Minibinder variants against a bacterial BIG2 domain

The target is a BIG2 domain-containing protein from Bacilli: MVDTFRIYKKDGTKVTEGASPLSITGVAANTQVAKGDYTAVRVSGDVESAKVDIPAFKTLPIAVTGVTLDKTAADVEQGATLKLTPTVAPANATDKSGAWASSNTAIATVSGGTVTVKSDATVDGTTEISFTTTDGGKAAKCTVTAKAKAEG

The starting design is a 72-residue minibinder: QSFKELLKELKELIKEAKKRGYKVLKAKDFGKKFNILILWREGGEVKVILASKNPVESVKEAIEEVKKILSQ

Computed backbone of the complex, before any changes:
Amino acid sequence: MVDTFRIYKKDGTKVTEGASPLSITGVAANTQVAKGDYTAVRVSGDVESAKVDIPAFKTLPIAVTGVTLDKTAADVEQGATLKLTPTVAPANATDKSGAWASSNTAIATVSGGTVTVKSDATVDGTTEISFTTTDGGKAAKCTVTAKAKAEG
Amino acid sequence: QSFKELLKELKELIKEAKKRGYKVLKAKDFGKKFNILILWREGGEVKVILASKNPVESVKEAIEEVKKILSQ
């Protein structure tokens, strides 16, 4: 006779049953589950054992697998700005944050995705603007070339 | 010796699961007769391995189930 098992939520709802192993699905990522939010019983001959609390656990975050920028190259006039928008993959990654950097701040600086080309930047000078994710260190880059202000 | 080797094998499989991002918990029902091994990873999926009454069979079952999870 093979024992089977049942998993219940605290409210008495049966989550799943059968032979080990059993899967609990539907718990959101990065979610703290308290001890006893789920319980398990052993079933022998249609008789359930007493409930045993499943220990507290936290589901894992959804990891970043990549990032892209909406532009990989741009010409921007001295003193003008450019907005760069990152797209972190997957769309439901838990931590989509990252850090911006400019490789040559004499050409352009960046803050919050807004690139500002210096009014005295060398014409045709370049800088590499990068966004690097906090999770996983995934990077995307845009080459910005400073252009002379149009005179009309 | 054989049971000792099975425990060593399970320990190594748990170590590999942790490298792949699984969190692993072990719990006991009424102390010694009802063991729970919980593995979970990214996306909220949780695997609960519930031991049989026999200690040797329980370790063998855990080994096979963790191998199955890792082969996905």

The binder's third strand pairs with target Leu22 and Ile24, and its second helix sits beside target Pro21. Its first two strands and adjoining loops cover a target loop running from Val52 to Ala63. All structures and outcomes here are computed predictions, not assay measurements.

Each mutant is made from the current lead, the best design so far, and compared with it. Residues belong to the binder unless marked as the target's.

(1) Problem: Is p.Glu65Asn predicted to strengthen or weaken binding? Solution: It is predicted to strengthen it greatly, and becomes the current lead. Both side chains rest against target Pro21, but asparagine adds a hydrogen bond to target Ser20. A shorter, neutral amide seems to suit this spot on the second helix.

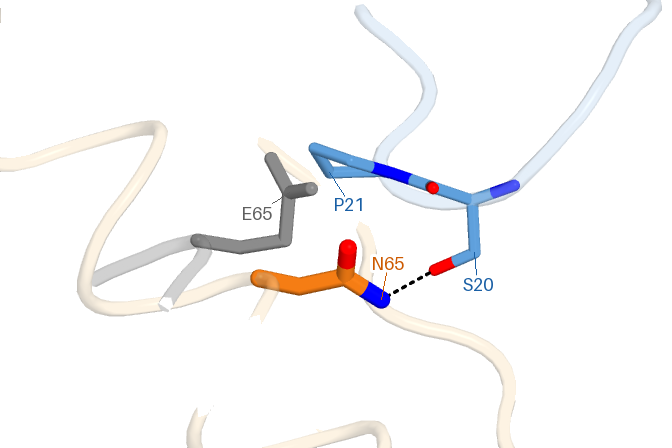
The p.Glu65Asn change beside target Ser20 and Pro21, with the old side chain gray, the new one orange and target residues blue. The close-ups each come from a single predicted structure, whose polar contacts are dashed; only those that persist from model to model count as bonds in the text.

(2) Problem: Would dropping p.Lys23His/p.Ile36Gln/p.Arg41Leu/p.Glu42Asp mean missing a better predicted binder? Solution: No, predicted binding declines sharply. In the current lead, Lys23 and Glu42 both touch target Leu60, and Glu42 hydrogen-bonds to the backbone of target Ala63. The mutant cannot be placed reliably on the target, and no single change can be blamed.

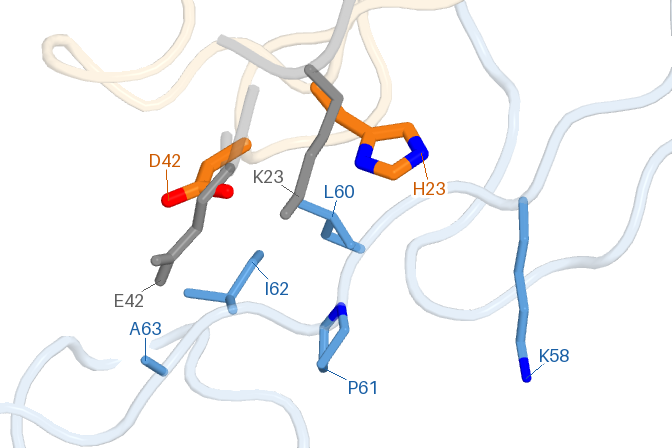
The p.Glu42Asp and p.Lys23His changes with target Leu60, Ile62 and Ala63.

(3) Problem: If p.Ile49Pro is the only difference, does predicted binding stay the same? Solution: No, it is predicted to fall steeply. Ile49 only grazes target Ser20 and Pro21, yet the mutant yields no dependable complex. Proline lacks a backbone amide hydrogen and probably distorts the third strand, which pairs with the target.

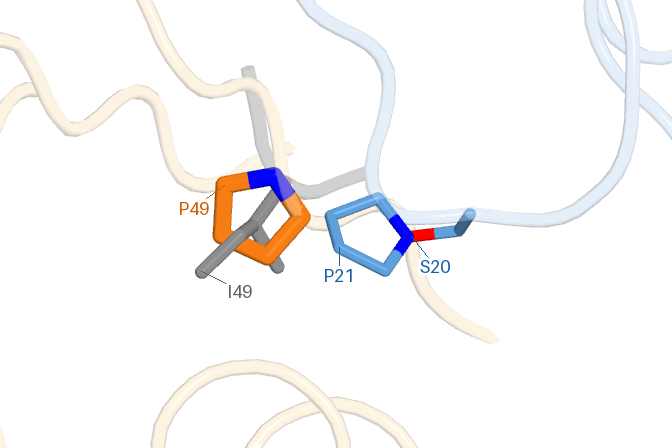
The p.Ile49Pro change near target Ser20 and Pro21.

(4) Problem: Is p.Glu45Tyr expected to strengthen or weaken binding? Solution: It is expected to weaken it. From its loop, Glu45 hydrogen-bonds to target Ser23 and lies against target Thr25. The bulkier tyrosine loses that bond and merely brushes target Ile24 and Thr25, suggesting that its ring fits this polar patch poorly.

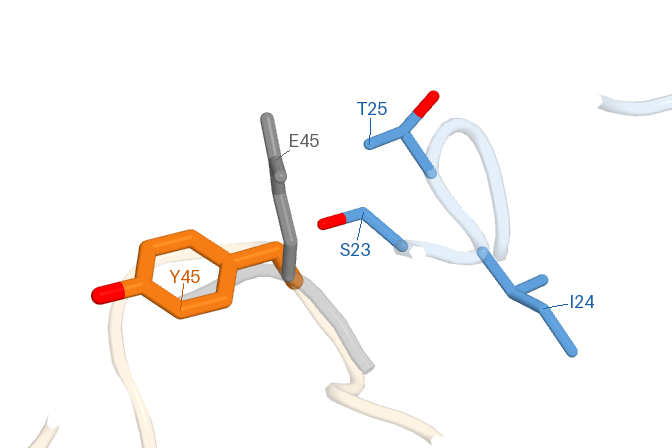
The p.Glu45Tyr change with target Ser23, Ile24 and Thr25.

(5) Problem: Would leaving out p.Lys68Phe cost us a better predicted binder? Solution: No, modelled binding is about the same. On the second helix, phenylalanine settles against target Pro21, which lysine hardly reaches. Phe30 meanwhile loses contact with target Asp53, perhaps offsetting the gain.

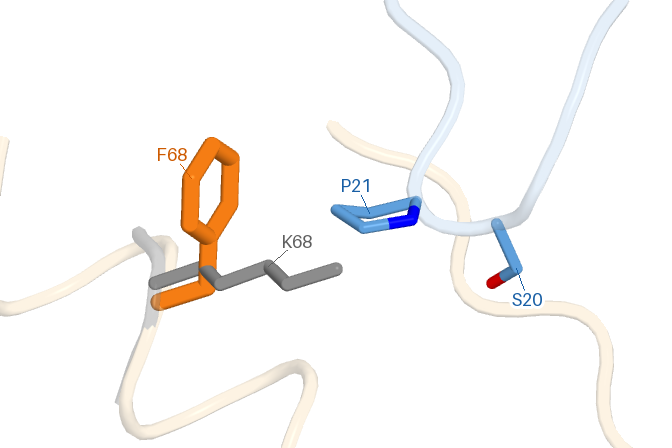
The p.Lys68Phe change beside target Ser20 and Pro21.

(6) Problem: With p.Glu12Lys/p.Phe34Pro/p.Lys53Glu/p.Asn65Glu, does predicted binding hold steady? Solution: No, computed binding drops sharply, and no trustworthy arrangement emerges. The mutant undoes the helpful change at position 65 and removes the Phe34 ring from target Phe5, Arg42 and Val52, putting proline in the second strand. Either could hurt, but the four changes are not separated.

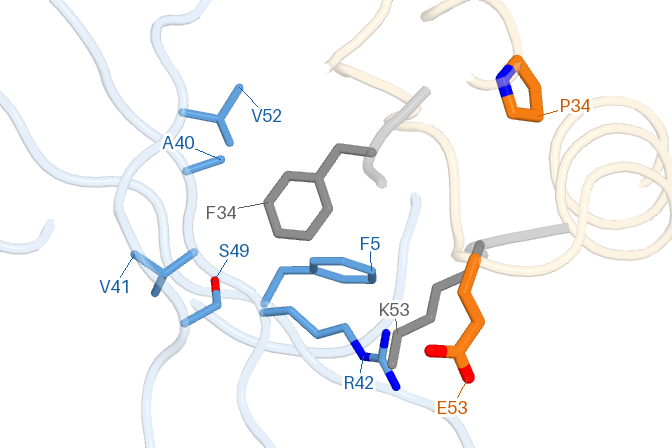
The p.Phe34Pro and p.Lys53Glu changes, laid onto the earlier design's pose, with target Phe5, Arg42 and Val52.

(7) Problem: Is p.Lys23Trp predicted to tighten or loosen binding? Solution: It is predicted to loosen it greatly. Lys23, on the first strand, lies against target Leu60, whereas the mutant has no reliable placement. A rigid indole may not fit where a slender, flexible chain does.

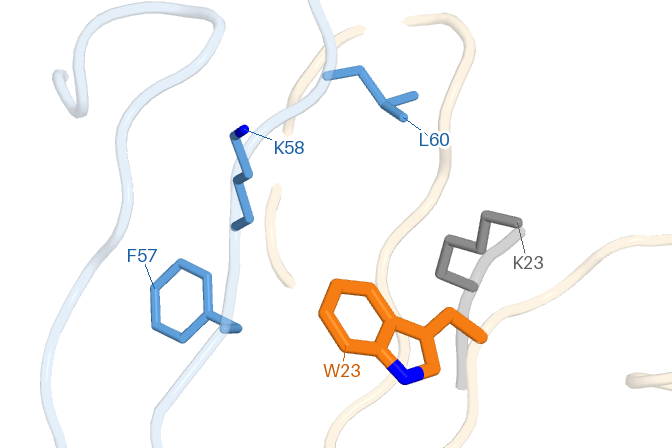
The p.Lys23Trp change with target Phe57, Lys58 and Leu60.

(8) Problem: Would skipping p.Glu42Asp mean overlooking a better predicted binder? Solution: No, predicted binding declines. This loop residue keeps its contact with target Leu60 but loses target Ile62 and the hydrogen bond to the backbone of target Ala63. Aspartate has the same charge and one less methylene, so reach appears to matter.

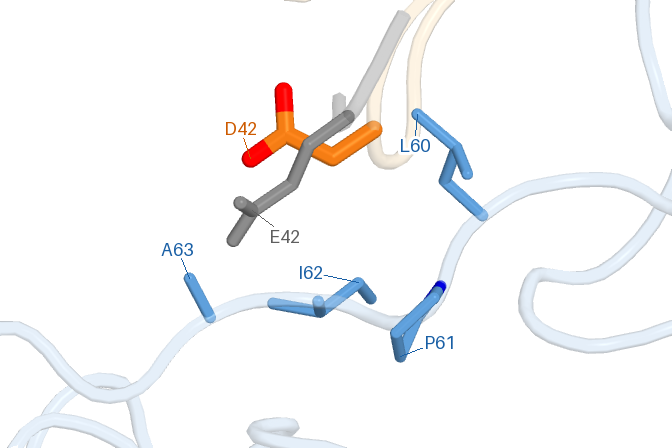
The p.Glu42Asp change beside target Leu60 through Ala63.

(9) Problem: Does p.Leu25Phe/p.Arg41Glu/p.Glu42Leu/p.Lys47Arg leave predicted binding unchanged? Solution: No, modelled binding is far weaker. Leu42 makes no lasting contact, Arg47 loses lysine's hydrogen bond to target Ser23, and Trp40 loses its bond to the backbone of target Lys58. These losses plausibly add up, though each change's share is unknown.

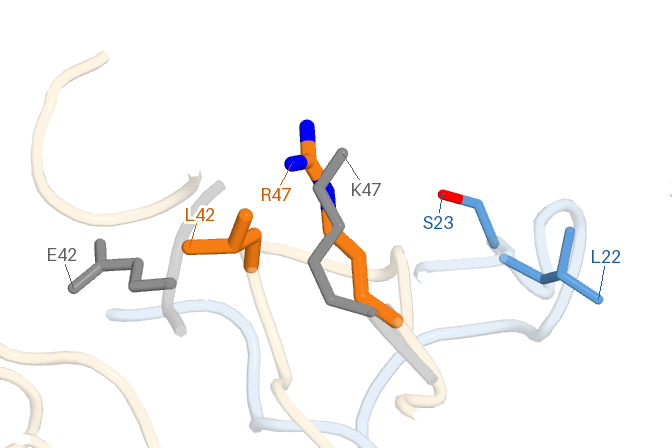
The p.Glu42Leu and p.Lys47Arg changes with target Leu22 and Ser23, the old binder laid onto the new pose.

(10) Problem: Is p.Leu25Lys expected to strengthen or weaken binding? Solution: It is expected to strengthen it, and becomes the current lead. On the first strand, lysine preserves leucine's contact with target Pro55 and adds a hydrogen bond to the backbone of target Ala56. A hydrocarbon stem with a polar tip probably lets it do both jobs.

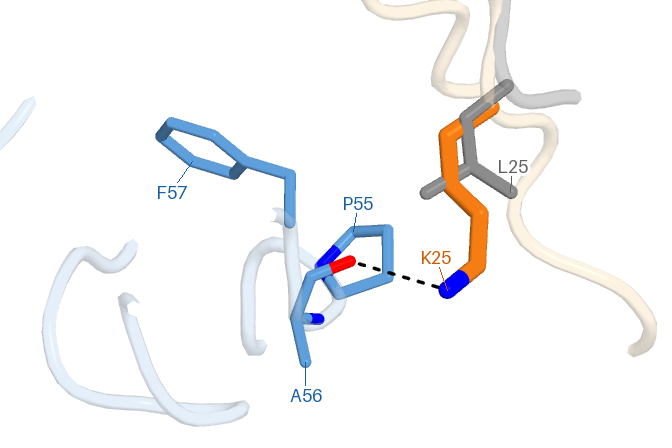
The p.Leu25Lys change with target Pro55, Ala56 and Phe57.

(11) Problem: Would dropping p.Asn65Phe mean missing a better predicted binder? Solution: No, computed binding falls steeply. Asn65 touches only target Pro21 in the current lead, while phenylalanine also meets target Ser20, so local contacts do not explain the fall. Ile36 and Ile38 both lose target Ile54, hinting that the ring shifts the binder.

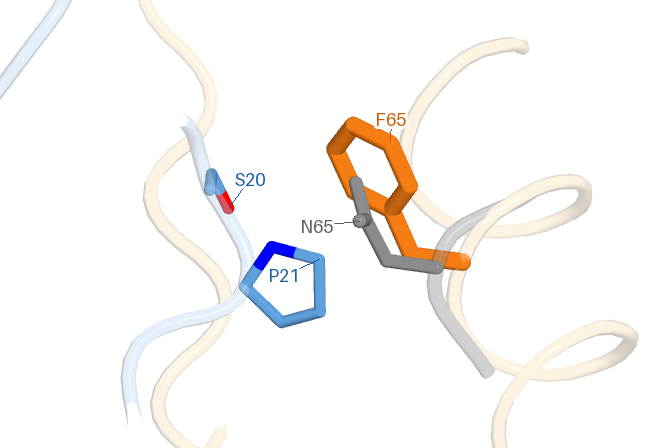
The p.Asn65Phe change beside target Ser20 and Pro21.

(12) Problem: With p.Lys11Glu/p.Ile38Met/p.Val46Ile/p.Lys68Glu, does predicted binding stay the same? Solution: No, it is predicted to increase, and all four changes enter the current lead. In the sheet, Met38 adds target Phe57, and Ile46 adds packing against target Ile24 and Val27. Glu68 settles onto target Pro21, while position 11 still makes no steady contact. Fuller hydrophobic packing may help, but no change earns the credit alone.

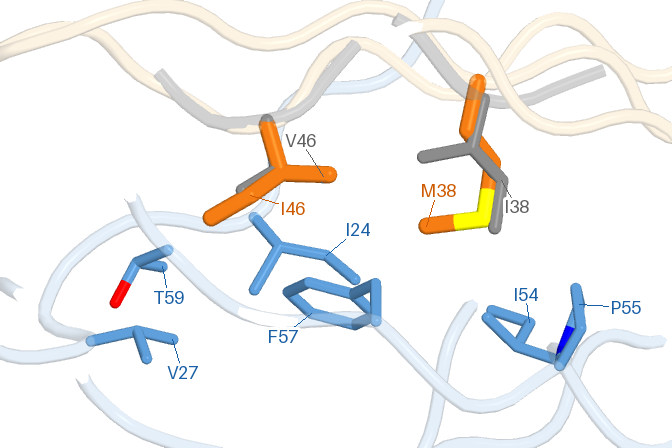
The p.Val46Ile and p.Ile38Met changes with target Ile24, Val27, Ile54 and Phe57.

(13) Problem: Is p.Ile36Met/p.Glu42Lys/p.Leu50Gly/p.Glu68Lys predicted to strengthen or weaken binding? Solution: It is predicted to weaken it greatly. Gly50 keeps a backbone hydrogen bond to target Ser20 but has no side chain to cover target Phe5 and Ala40. Lys42 gives up target Ile62 and Ala63, and Lys68 leaves target Pro21. The damage may well be shared.

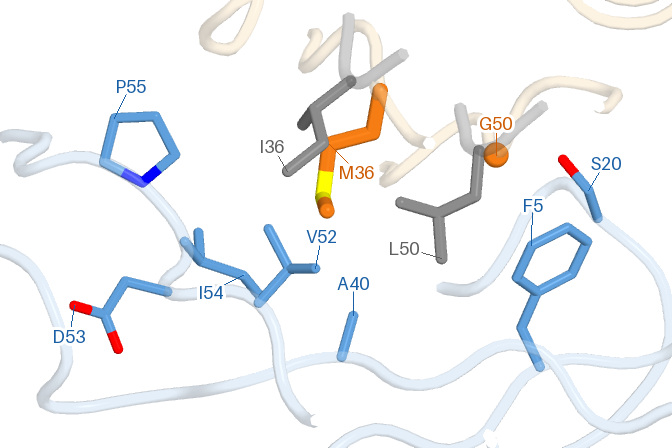
The p.Ile36Met and p.Leu50Gly changes with target Phe5, Ser20, Ala40 and Ile54.

(14) Problem: Would setting aside p.Ile46Pro cost us a better predicted binder? Solution: No, expected binding is about the same. Proline loses target Val27 but still contacts target Ile24 and Phe57. The backbone hydrogen bond with target Ile24 survives, presumably through proline's carbonyl, and the start of a strand may accommodate its ring more easily than the middle.

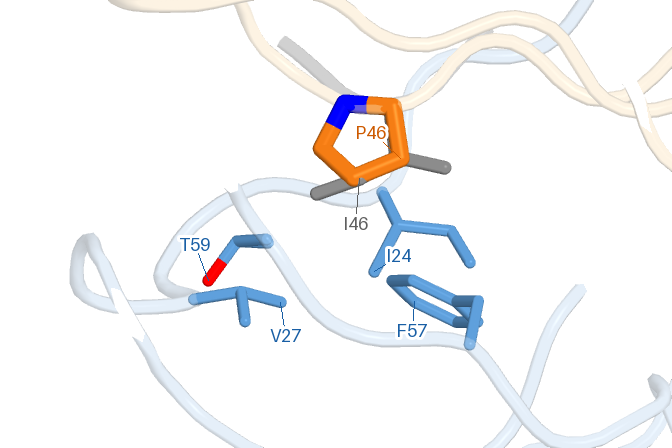
The p.Ile46Pro change with target Ile24, Val27 and Phe57.

(15) Problem: Does p.Asp29Tyr/p.Ala51Leu/p.Lys53Glu/p.Glu68His leave predicted binding where it is? Solution: Yes, the prediction is roughly level. On the first strand, Tyr29 keeps target Val52 and adds a hydrogen bond to the backbone of target Asp53. However, His68 leaves target Pro21, and Ser52 loses its bond to target Arg42. Gains and losses may cancel.

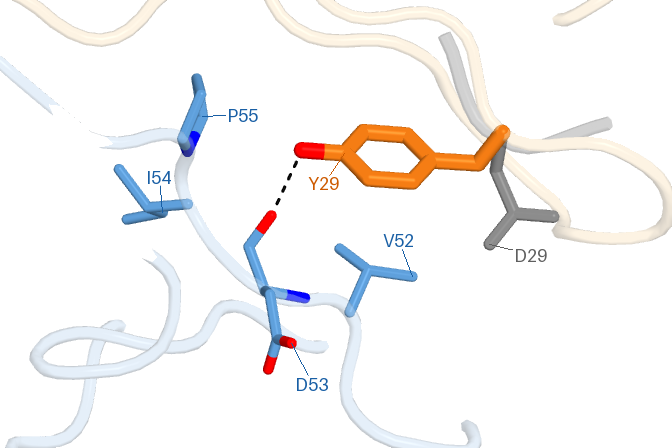
The p.Asp29Tyr change beside target Val52 through Pro55.

(16) Problem: Is p.Ile36Met expected to tighten or loosen binding? Solution: Neither; predicted binding stays about the same. This second-strand position lets go of target Pro55 but holds target Ile54, which either hydrophobic side chain seems able to cover.

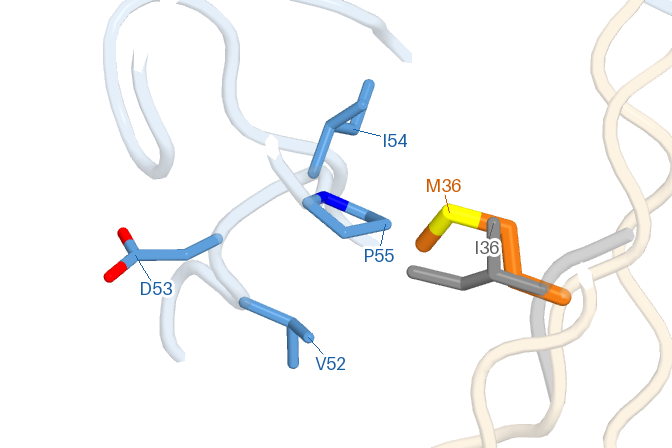
The p.Ile36Met change with target Ile54 and Pro55.

(17) Problem: Would omitting p.Glu45Asn mean missing a better predicted binder? Solution: No, computed binding is much the same. Asparagine stays against target Thr25 without glutamate's hydrogen bond to target Ser23. That bond therefore looks dispensable, and tyrosine's trouble here more likely reflects bulk or lost packing.

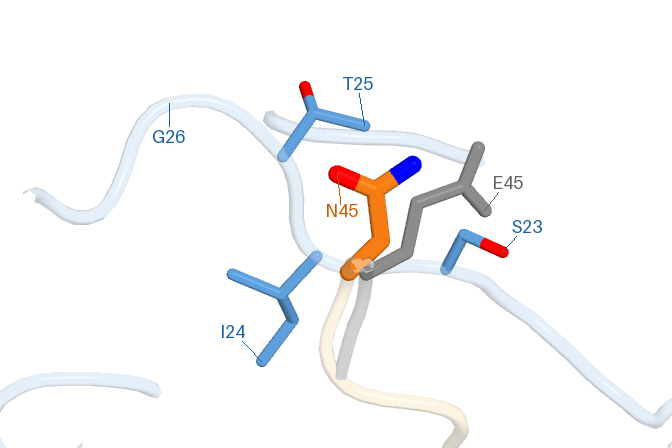
The p.Glu45Asn change near target Ser23 and Thr25.

(18) Problem: If p.Phe34Met is the only difference, does predicted binding remain the same? Solution: Yes, modelled binding hardly moves. Methionine loses target Ala40 but retains target Phe5, Val41, Arg42 and Val52. A sizeable hydrophobic side chain apparently serves this second-strand position without being aromatic.

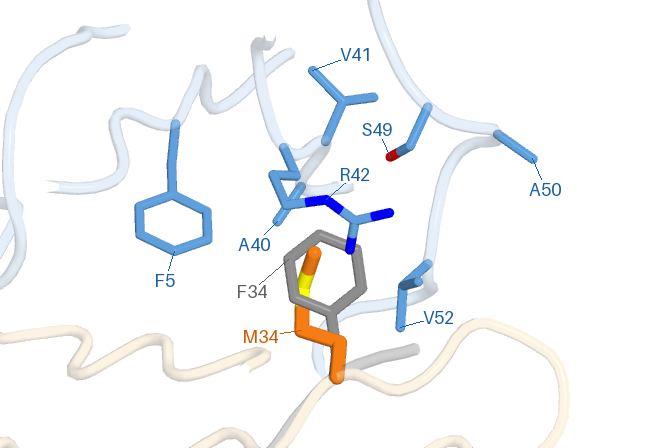
The p.Phe34Met change with target Phe5, Val41, Arg42 and Val52.

The best design overall is mutant 12, which carries p.Lys11Glu/p.Leu25Lys/p.Ile38Met/p.Val46Ile/p.Glu65Asn/p.Lys68Glu. It is predicted to bind far better than the start, with a confidently modelled interface.

Its sequence is: QSFKELLKELEELIKEAKKRGYKVKKAKDFGKKFNILMLWREGGEIKVILASKNPVESVKEAIENVKEILSQ

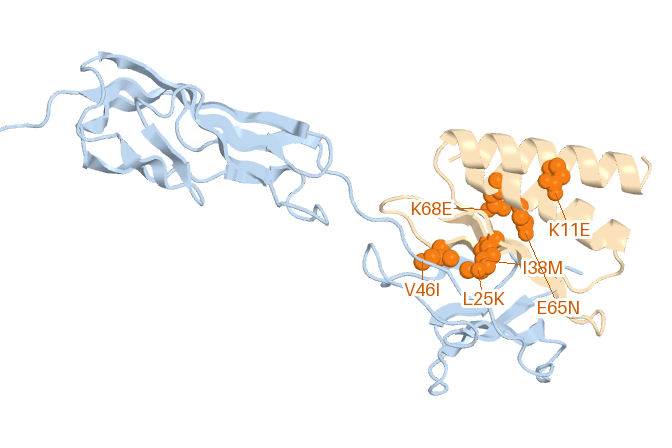
The whole final complex, with the target pale blue, the binder pale orange and side chains that differ from the start as orange spheres.

What does this target want from a binder? The predictions favor a strand that pairs with target Ile24 and Leu22 through positions 46 and 48, supported by hydrophobic packing. Phe34 and Leu50 cover target Phe5, while Ile36, Met38, Trp40 and Ile46 together cover target Ile54, Pro55 and Phe57. Methionine serves about as well at 34 or 36.

Around that core, they favor polar side chains of suitable length: lysine at 25 and glutamate at 42 to reach the target backbone, and compact asparagine at 65 beside target Ser20 and Pro21. Lysine suits position 23, and either glutamate or asparagine suits 45. They argue against shortening Glu42, against the aromatic rings tried at 23, 45 and 65, and against proline within the pairing strand at 49, although it is tolerated at 46.